A tryptophan in a loop, beside a stretch of strands carrying a methionine and an aspartate, marks this site on spore-associated protein A from Streptomycetaceae. The binder is a nanobody, followed through a ranked series of variants. Every complex here is a computed model, and every outcome a prediction drawn from it rather than a measurement.

Target: MTAGLLFVSASAAGAVGYGLCGSGHQLVDSAPIGSLGTAYLTWNAKAGTNCVVVVRKEPGAAVSMNAMIGRDDGVQDVDSGYYTSYAGPVFVNGRGSCIDWGGVIQNQEVNRWNSHCG

Starting nanobody: QLQLVESGGGLVQAGGSMRLSCAASGFISDFAMGWHRQAPGKQRELVAKIAGGYINYDDSVKGRFTISRDNTKNTVYLQMNSLKVEDTAVYYCAAREWGTFGFIDYWGQGTQVTVSS

In silico complex, binder last:
Amino acid sequence: MTAGLLFVSASAAGAVGYGLCGSGHQLVDSAPIGSLGTAYLTWNAKAGTNCVVVVRKEPGAAVSMNAMIGRDDGVQDVDSGYYTSYAGPVFVNGRGSCIDWGGVIQNQEVNRWNSHCG
Amino acid sequence: QLQLVESGGGLVQAGGSMRLSCAASGFISDFAMGWHRQAPGKQRELVAKIAGGYINYDDSVKGRFTISRDNTKNTVYLQMNSLKVEDTAVYYCAAREWGTFGFIDYWGQGTQVTVSS
């Protein structure tokens, strides 16, 4: 083992984290879901889409999770289920829209009311 | 099921002021609350939104309109100052709840605001 080297690489799941939103999506914001994981908000300027993925800090036995994204006009996308590692990705066309987003892991949640309209 | 009832609309001269109220049938502290408007022949648009400590306004009303809420009265307000003819519309109170299986949106029936020159 070489001292002083930090090896940071994508896990065997490769797409864990906001990379699950696909190429062209860049991180815009993230929010902790208690101590259990993180919701990530991304943006793809070419496609005009926002994407959310909710990722557990520690993968394990399946637990209740969701990832949610929505516009003020009512258009939304949701992935809700029992997952070992992540919920999502979920998408909306976010160009020129306000985005509300967040997610749930077990009994912990995060809500972000993005009111930017435009 | 949350019910929303708007009041306070009516006729007002340009340059005047008006305050809209939205009475909710239940506790609103965990909801995103907002005002939308729809002018004749136009799409409904967000005017103002309040959620937690976050407040946002459409650019056309910034500096003239103020949204506020009183969670103890389950009421949301829209104070409208320096009114213009272009503000003429039906104003709707809206609430958004964070549900387990998606956002749940509630709408009032609307109140007419008419600004005369």

Numbering runs sequentially along each chain, not by an antibody scheme. Residues are the binder's unless marked as the target's.

That tryptophan is target Trp113. Around it gather Ala32 from CDR1, Ala51 and Tyr54 from CDR2, and Arg96, Trp98 and Phe103 from CDR3. Lys49 and Arg96 form salt bridges with target Asp100. Each step starts from the parent, the best design so far.

## Step 1: Around the tryptophan

Q: What happens with tyrosine in place of Ala51, lysine in place of Arg96 and tryptophan in place of Phe103?

A: The calculation strongly disfavors the variant and finds no reliable pose. In the parent, all three residues lean on target Trp113, and Arg96 also hydrogen-bonds to the backbone of target Arg71. Larger rings may crowd the site, and lysine may not reproduce arginine's bonding geometry.

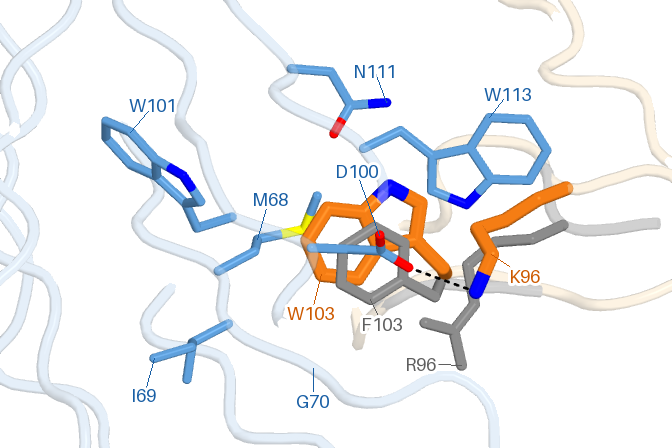
Tryptophan replaces Phe103 and lysine replaces Arg96 near target Met68, Asp100 and Trp113, with old side chains gray, new ones orange and target residues blue. Throughout, dashed lines are the polar contacts of just the one model drawn; the text follows the consensus of the predictions, so the two can differ.

## Step 2: Charge in CDR3

Q: How about leucine in place of Arg96, serine in place of Gly102 and glutamate in place of Phe103?

A: Predicted binding is much weaker, with no dependable complex. Leucine cannot keep the salt bridge to target Asp100, and glutamate puts negative charge where Phe103 lies against that same acid and target Met68. Either could be costly.

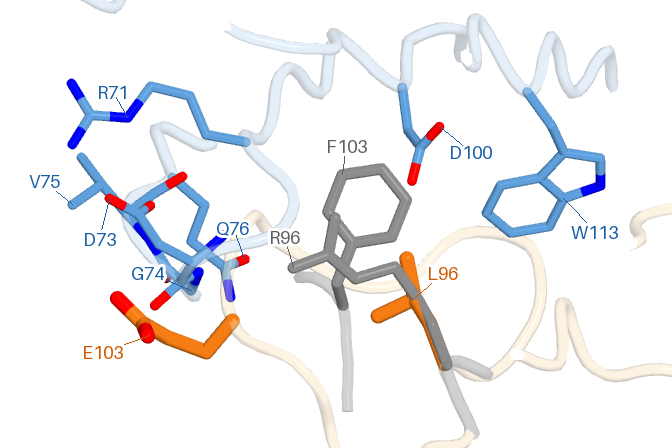
Glutamate replaces Phe103 and leucine replaces Arg96, overlaid on the parent's pose near target Arg71, Gln76 and Asp100.

## Step 3: Polar rings

Q: What follows from tyrosine in place of Lys49 and histidine in place of both Asn56 and Trp98?

A: The variant is predicted to bind more weakly. Tyr49 hydrogen-bonds to target Asp100 but forfeits lysine's salt bridges to it and to target Asp72. His98 gains a bond to the backbone of target Val110 while losing target Trp101 and Trp113, and His56 settles against target Cys117. The new contacts apparently fail to repay the losses.

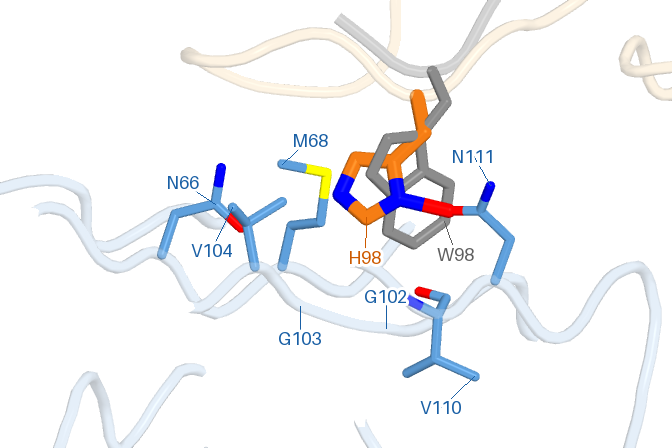
Histidine replaces Trp98 near target Met68, Val110 and Asn111.

## Step 4: Threonines and an acid

Q: Suppose we put threonine in place of both Tyr54 and Gly99, and glutamate in place of Phe101?

A: The calculation favors this variant, which becomes the parent. Thr54 only brushes target Trp113 and Asn114, where tyrosine packs closely, Glu101 loosens contact with target Ser80, and position 99 stays peripheral. Trp98 picks up target Gly103 and Val110 but loses its hydrogen bond to target Asn111. These contacts do not clearly explain the gain.

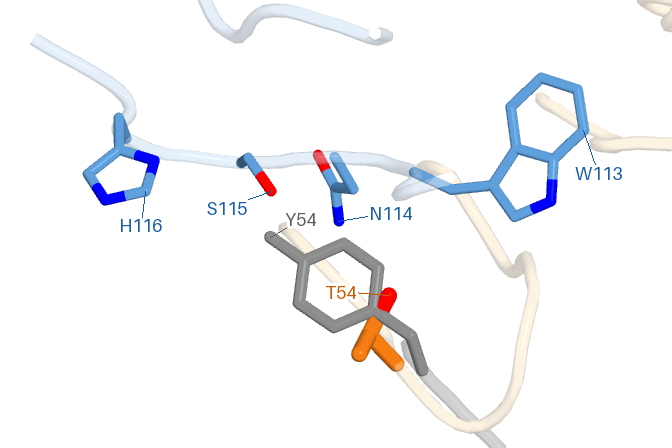
Threonine replaces Tyr54 near target Trp113 and Asn114.

## Step 5: A methyl group

Q: Does glycine in place of Ala51 matter?

A: Predicted binding is about the same, so the parent keeps alanine. Without the methyl group, contact with target Trp113 fades. Lys49 now rests against target Asp72 and Thr54 bonds to the backbone of target Trp113, perhaps compensating.

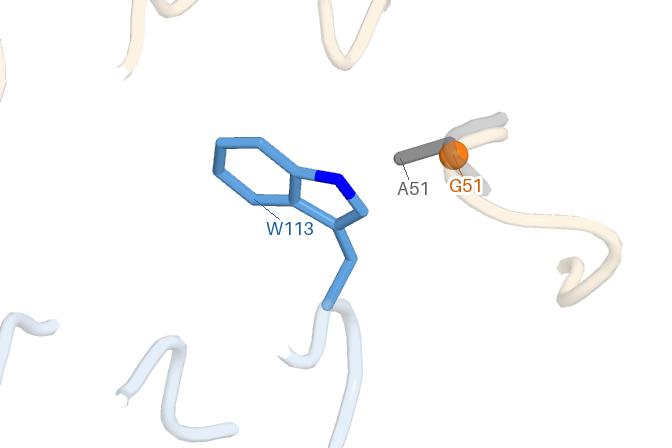
Glycine replaces Ala51 beside target Trp113.

## Step 6: Three threonines

Q: What about tyrosine in place of Thr54, glycine in place of Thr99 and leucine in place of Thr100?

A: This set is disfavored by the calculation. Tyr54 meets target Asn114 and Leu100 keeps the backbone hydrogen bond to target Asn66, but Trp98 loses target Gly103 and Val110. That packing arrives with Thr54 and Thr99 and leaves with them, suggesting that one or both help seat the ring.

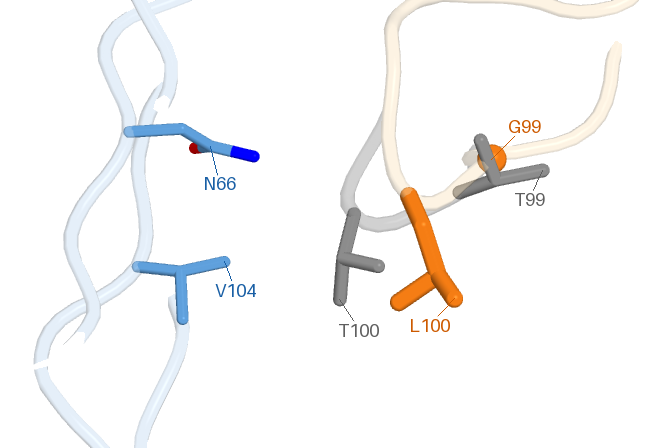
Leucine replaces Thr100 and glycine replaces Thr99 near target Asn66 and Val104.

## Step 7: The middle of CDR3

Q: How does the design fare with phenylalanine in place of Trp98, leucine in place of Thr100 and threonine in place of Glu101?

A: It is predicted to bind more tightly, and all three changes carry forward. Phe98 holds target Met68 and Trp113 and adds target Glu109, though it gives up target Trp101, Gly102 and Gly103. Leu100 keeps its backbone bond and reaches target Val104, while Thr101 stays marginal. A better nonpolar fit is plausible, but leucine also appears in the disfavored step 6, and no change can be credited alone.

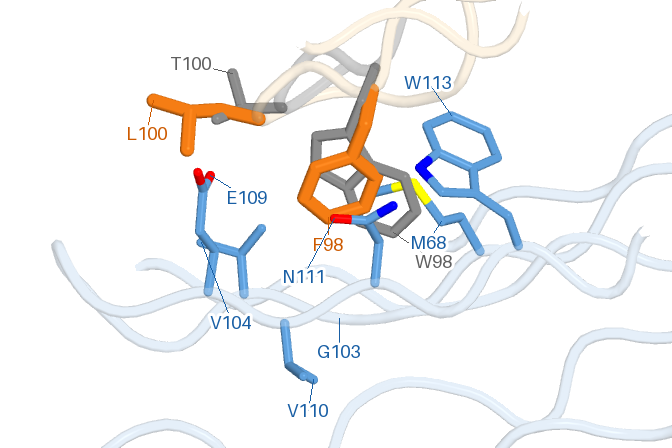
Phenylalanine replaces Trp98 and leucine replaces Thr100 near target Met68, Val104 and Trp113.

## Step 8: The ring at 98

Q: What does histidine in place of Phe98 do on its own?

A: It is strongly disfavored by the calculation. His98 gains a hydrogen bond to target Asn111 and still touches target Met68 and Trp113, but loses target Glu109 and Val110. Burying a polar ring means stripping away its water, a cost the new bond probably does not cover.

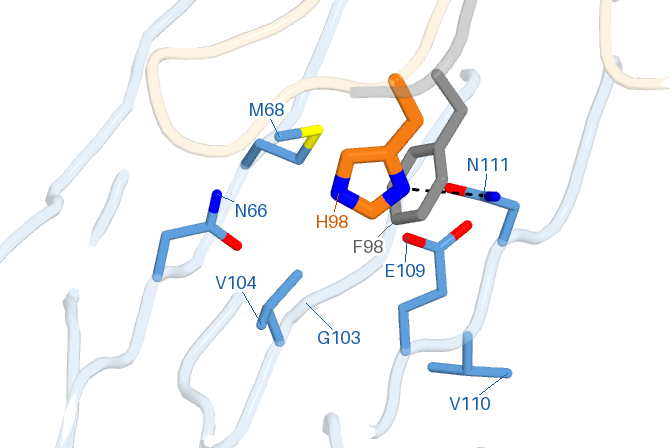
Histidine replaces Phe98 near target Met68, Glu109 and Asn111.

## Step 9: Branched side chains

Q: And valine in place of Ala32, leucine in place of Ala51 and threonine in place of Phe98?

A: Much weaker binding is predicted, and the pose is uncertain. All three parent residues adjoin target Trp113. The alanines may have little room to grow, and threonine is unlikely to cover the surface that phenylalanine does.

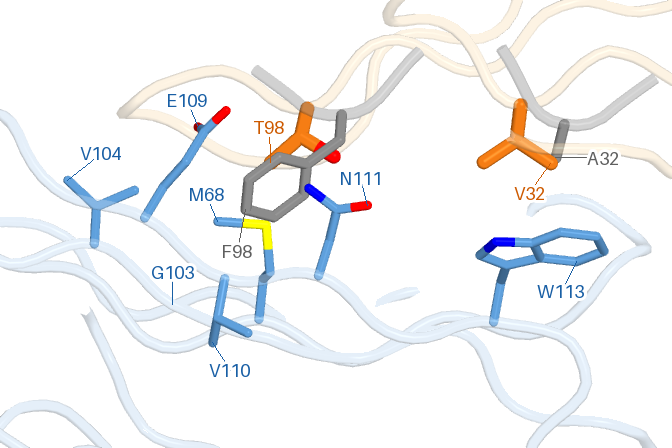
Threonine replaces Phe98 and valine replaces Ala32 near target Met68 and Trp113.

## Step 10: An amide at 96

Q: What is the effect of glutamine in place of Arg96?

A: The calculation heavily disfavors it and cannot place the binder reliably. Arginine pairs with target Asp100, bonds to the backbone of target Arg71 and lies against target Trp113. Glutamine can hydrogen-bond but is shorter and neutral, so this isolated change suggests that charge, reach or both are needed.

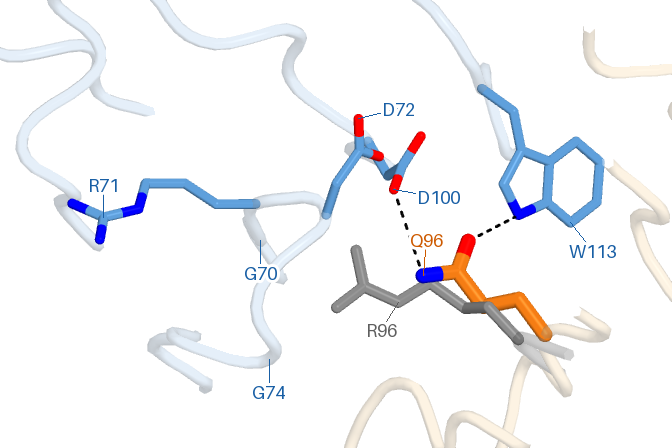
Glutamine replaces Arg96 near target Arg71, Asp100 and Trp113.

## Step 11: The edge of CDR2

Q: How does isoleucine in place of Asn56 compare?

A: The prediction is essentially unchanged, and asparagine stays. Where Asn56 grazes target Cys98, isoleucine nestles against it and target Asn114. Extra packing here seems to count for little.

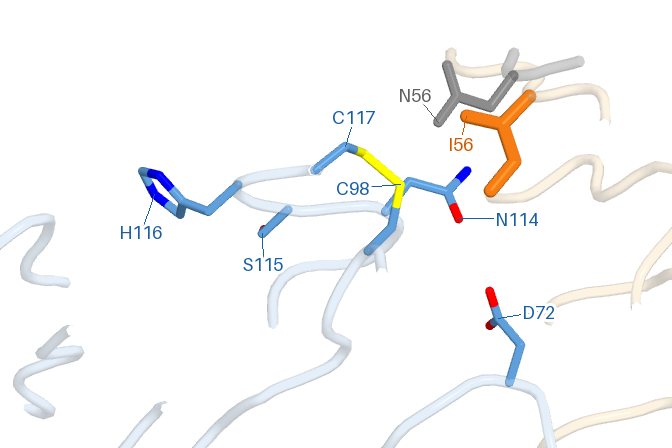
Isoleucine replaces Asn56 near target Cys98 and Asn114.

## Step 12: Outlying positions

Q: What comes of tyrosine in place of Thr54, proline in place of Ile55 and threonine in place of Asp105?

A: The variant is predicted to bind far more weakly and has no settled pose. Contacts explain little: in this parent, Thr54 and Ile55 make no consistent contact, and Asp105 merely skims target Gly74. Proline, which restricts the backbone, may distort CDR2.

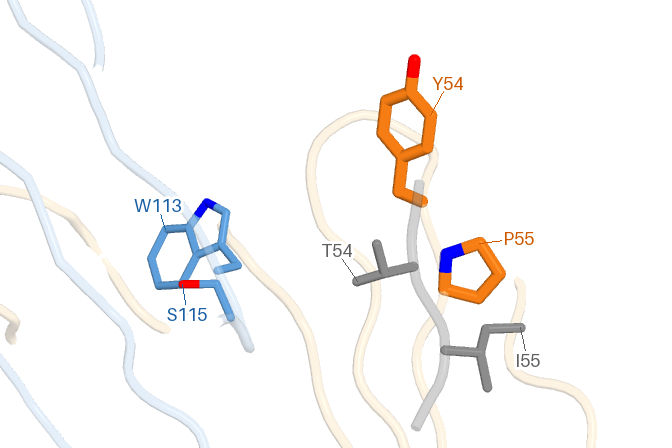
Tyrosine replaces Thr54 and proline replaces Ile55 near target Trp113 and Ser115.

## Step 13: Moving the amides

Q: What if we combine isoleucine in place of Asn56, glutamine in place of Arg96 and asparagine in place of Phe98?

A: The combination is strongly disfavored by the calculation, with no trustworthy complex. Gln96, unable to form the salt bridge to target Asp100, has that effect alone in step 10. Losing the ring against target Met68 may add to the cost.

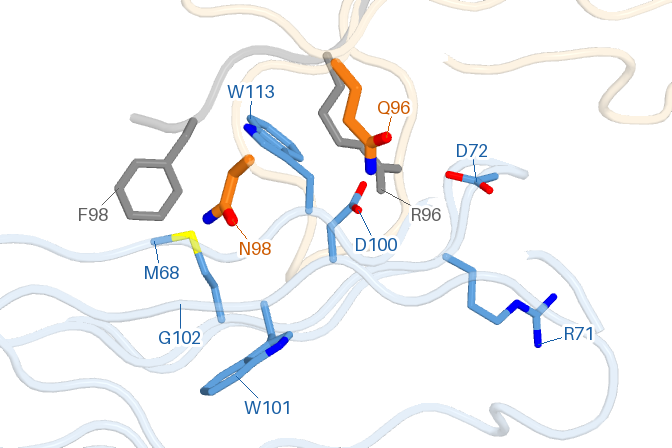
Asparagine replaces Phe98 and glutamine replaces Arg96, overlaid on the parent's pose near target Met68, Asp100 and Trp113.

## Step 14: Long polar side chains

Q: How about leucine in place of Asn56, glutamine in place of Gly102 and arginine in place of Phe103?

A: Predicted binding falls sharply, and no clear pose emerges. Phe103 spreads over target Met68, Ile69 and Gly70, a surface that probably suits a flat nonpolar ring better than a charge. Glutamine may also be cramped where Gly102 passes target Gln76 and Val78.

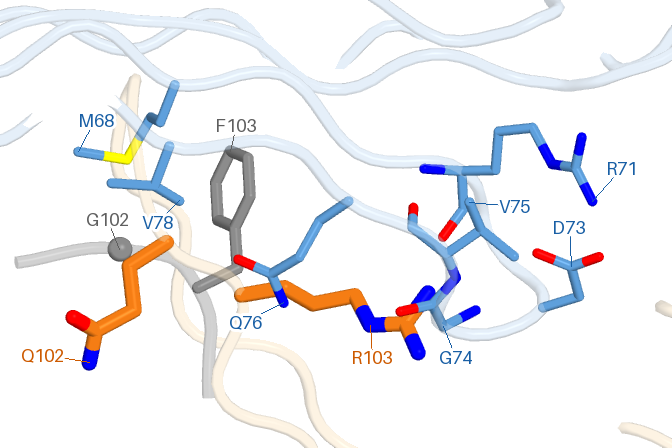
Arginine replaces Phe103 and glutamine replaces Gly102, overlaid on the parent's pose near target Met68, Gln76 and Val78.

## Step 15: Position 51 again

Q: What does glycine in place of Ala51 do in the present parent?

A: It is favored by the calculation and carried forward. Contact with target Trp113 fades again and Phe98 loses target Val110, but Lys49 gains a backbone hydrogen bond to target Asn114, against which Thr54 and Asn56 now pack. Glycine may let CDR2 settle closer. Since the same change is neutral in step 5, its value seems to depend on the CDR3 beside it.

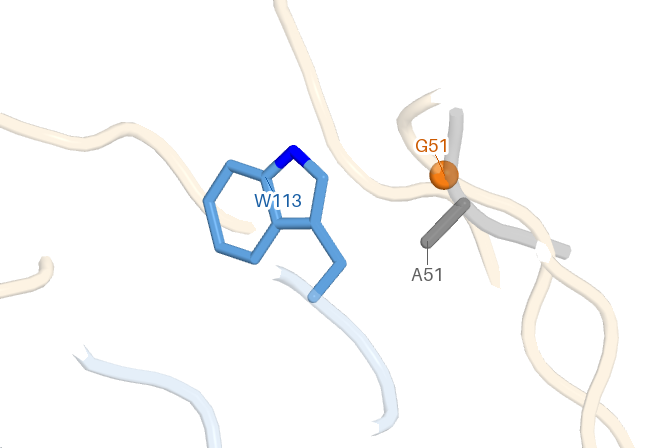
Glycine replaces Ala51 next to target Trp113.

## Step 16: Leucines and a serine

Q: What happens with leucine in place of both Ala32 and Gly52, and serine in place of Thr54?

A: The variant is predicted to bind much more weakly. Neither leucine adds a partner beyond target Trp113. Ser54 loses threonine's hydrogen bonds to target Trp113 and Asn114, along with its packing on the latter. Serine still has a hydroxyl, so the cause may be its missing methyl or displacement by the leucines.

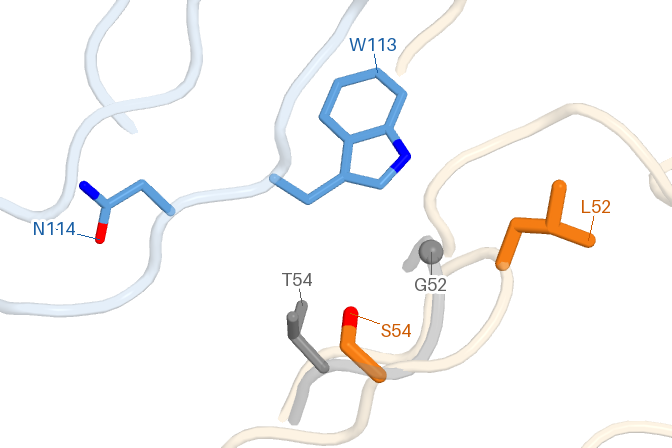
Serine replaces Thr54 and leucine replaces Gly52 near target Trp113 and Asn114.

## Step 17: Aromatics in CDR3

Q: What follows from asparagine in place of Arg96, tyrosine in place of Phe98 and tryptophan in place of Gly102?

A: The calculation strongly disfavors the set and leaves its pose unresolved, so the parent stands. Removing the charge that pairs with target Asp100 is a likely cause, and tryptophan may not fit near target Val78. Tyrosine's own effect cannot be separated.

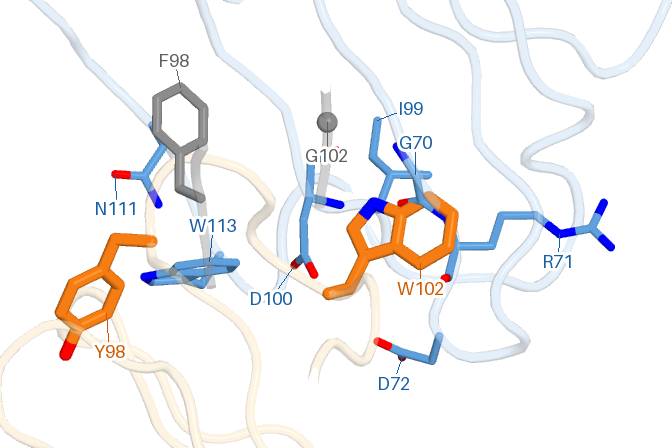
Tyrosine replaces Phe98 and tryptophan replaces Gly102, overlaid on the parent's pose near target Asp100, Asn111 and Trp113.

## What the target asks of a binder

The best design overall comes from step 15 and is predicted to bind far more tightly than the start, with a confidently modeled interface. It differs by Gly51, Thr54, Phe98, Thr99, Leu100 and Thr101.

Final nanobody: QLQLVESGGGLVQAGGSMRLSCAASGFISDFAMGWHRQAPGKQRELVAKIGGGTINYDDSVKGRFTISRDNTKNTVYLQMNSLKVEDTAVYYCAAREFTLTGFIDYWGQGTQVTVSS

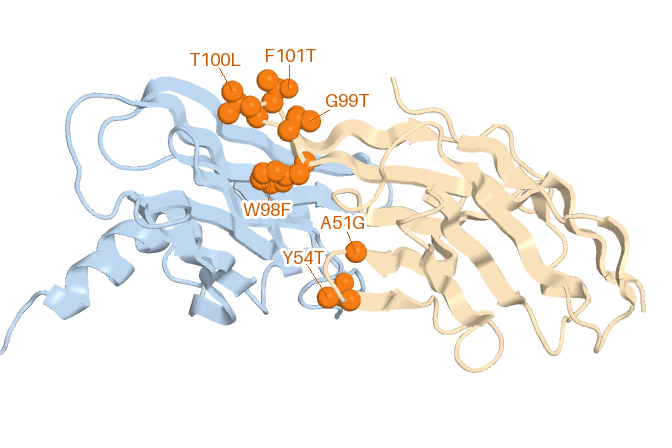
The final complex shows the target in pale blue and the binder in pale orange, with side chains that differ from the start as orange spheres.

The predictions favor positive charge facing the target's acids: Arg96 at target Asp100, and Lys49 at target Asp72 and Asp100. They also favor nonpolar rings at 98 and 103, both against target Met68 and Trp113, with Leu100 reaching target Val104. The evidence is firmest for Arg96 and Phe98, each tested alone.

Beside the loop bearing target Trp113, the predictions favor compact residues: alanine at 32, glycine at 51 and 52, and a threonine at 54 that hydrogen-bonds to that loop. Position 56 tolerates asparagine or isoleucine.

They disfavor a neutral residue at 96 and a small or polar one at 98. On the weaker evidence of combined changes, they also disfavor charge at 103, proline at 55 and added bulk at 32, 51, 52 or 102.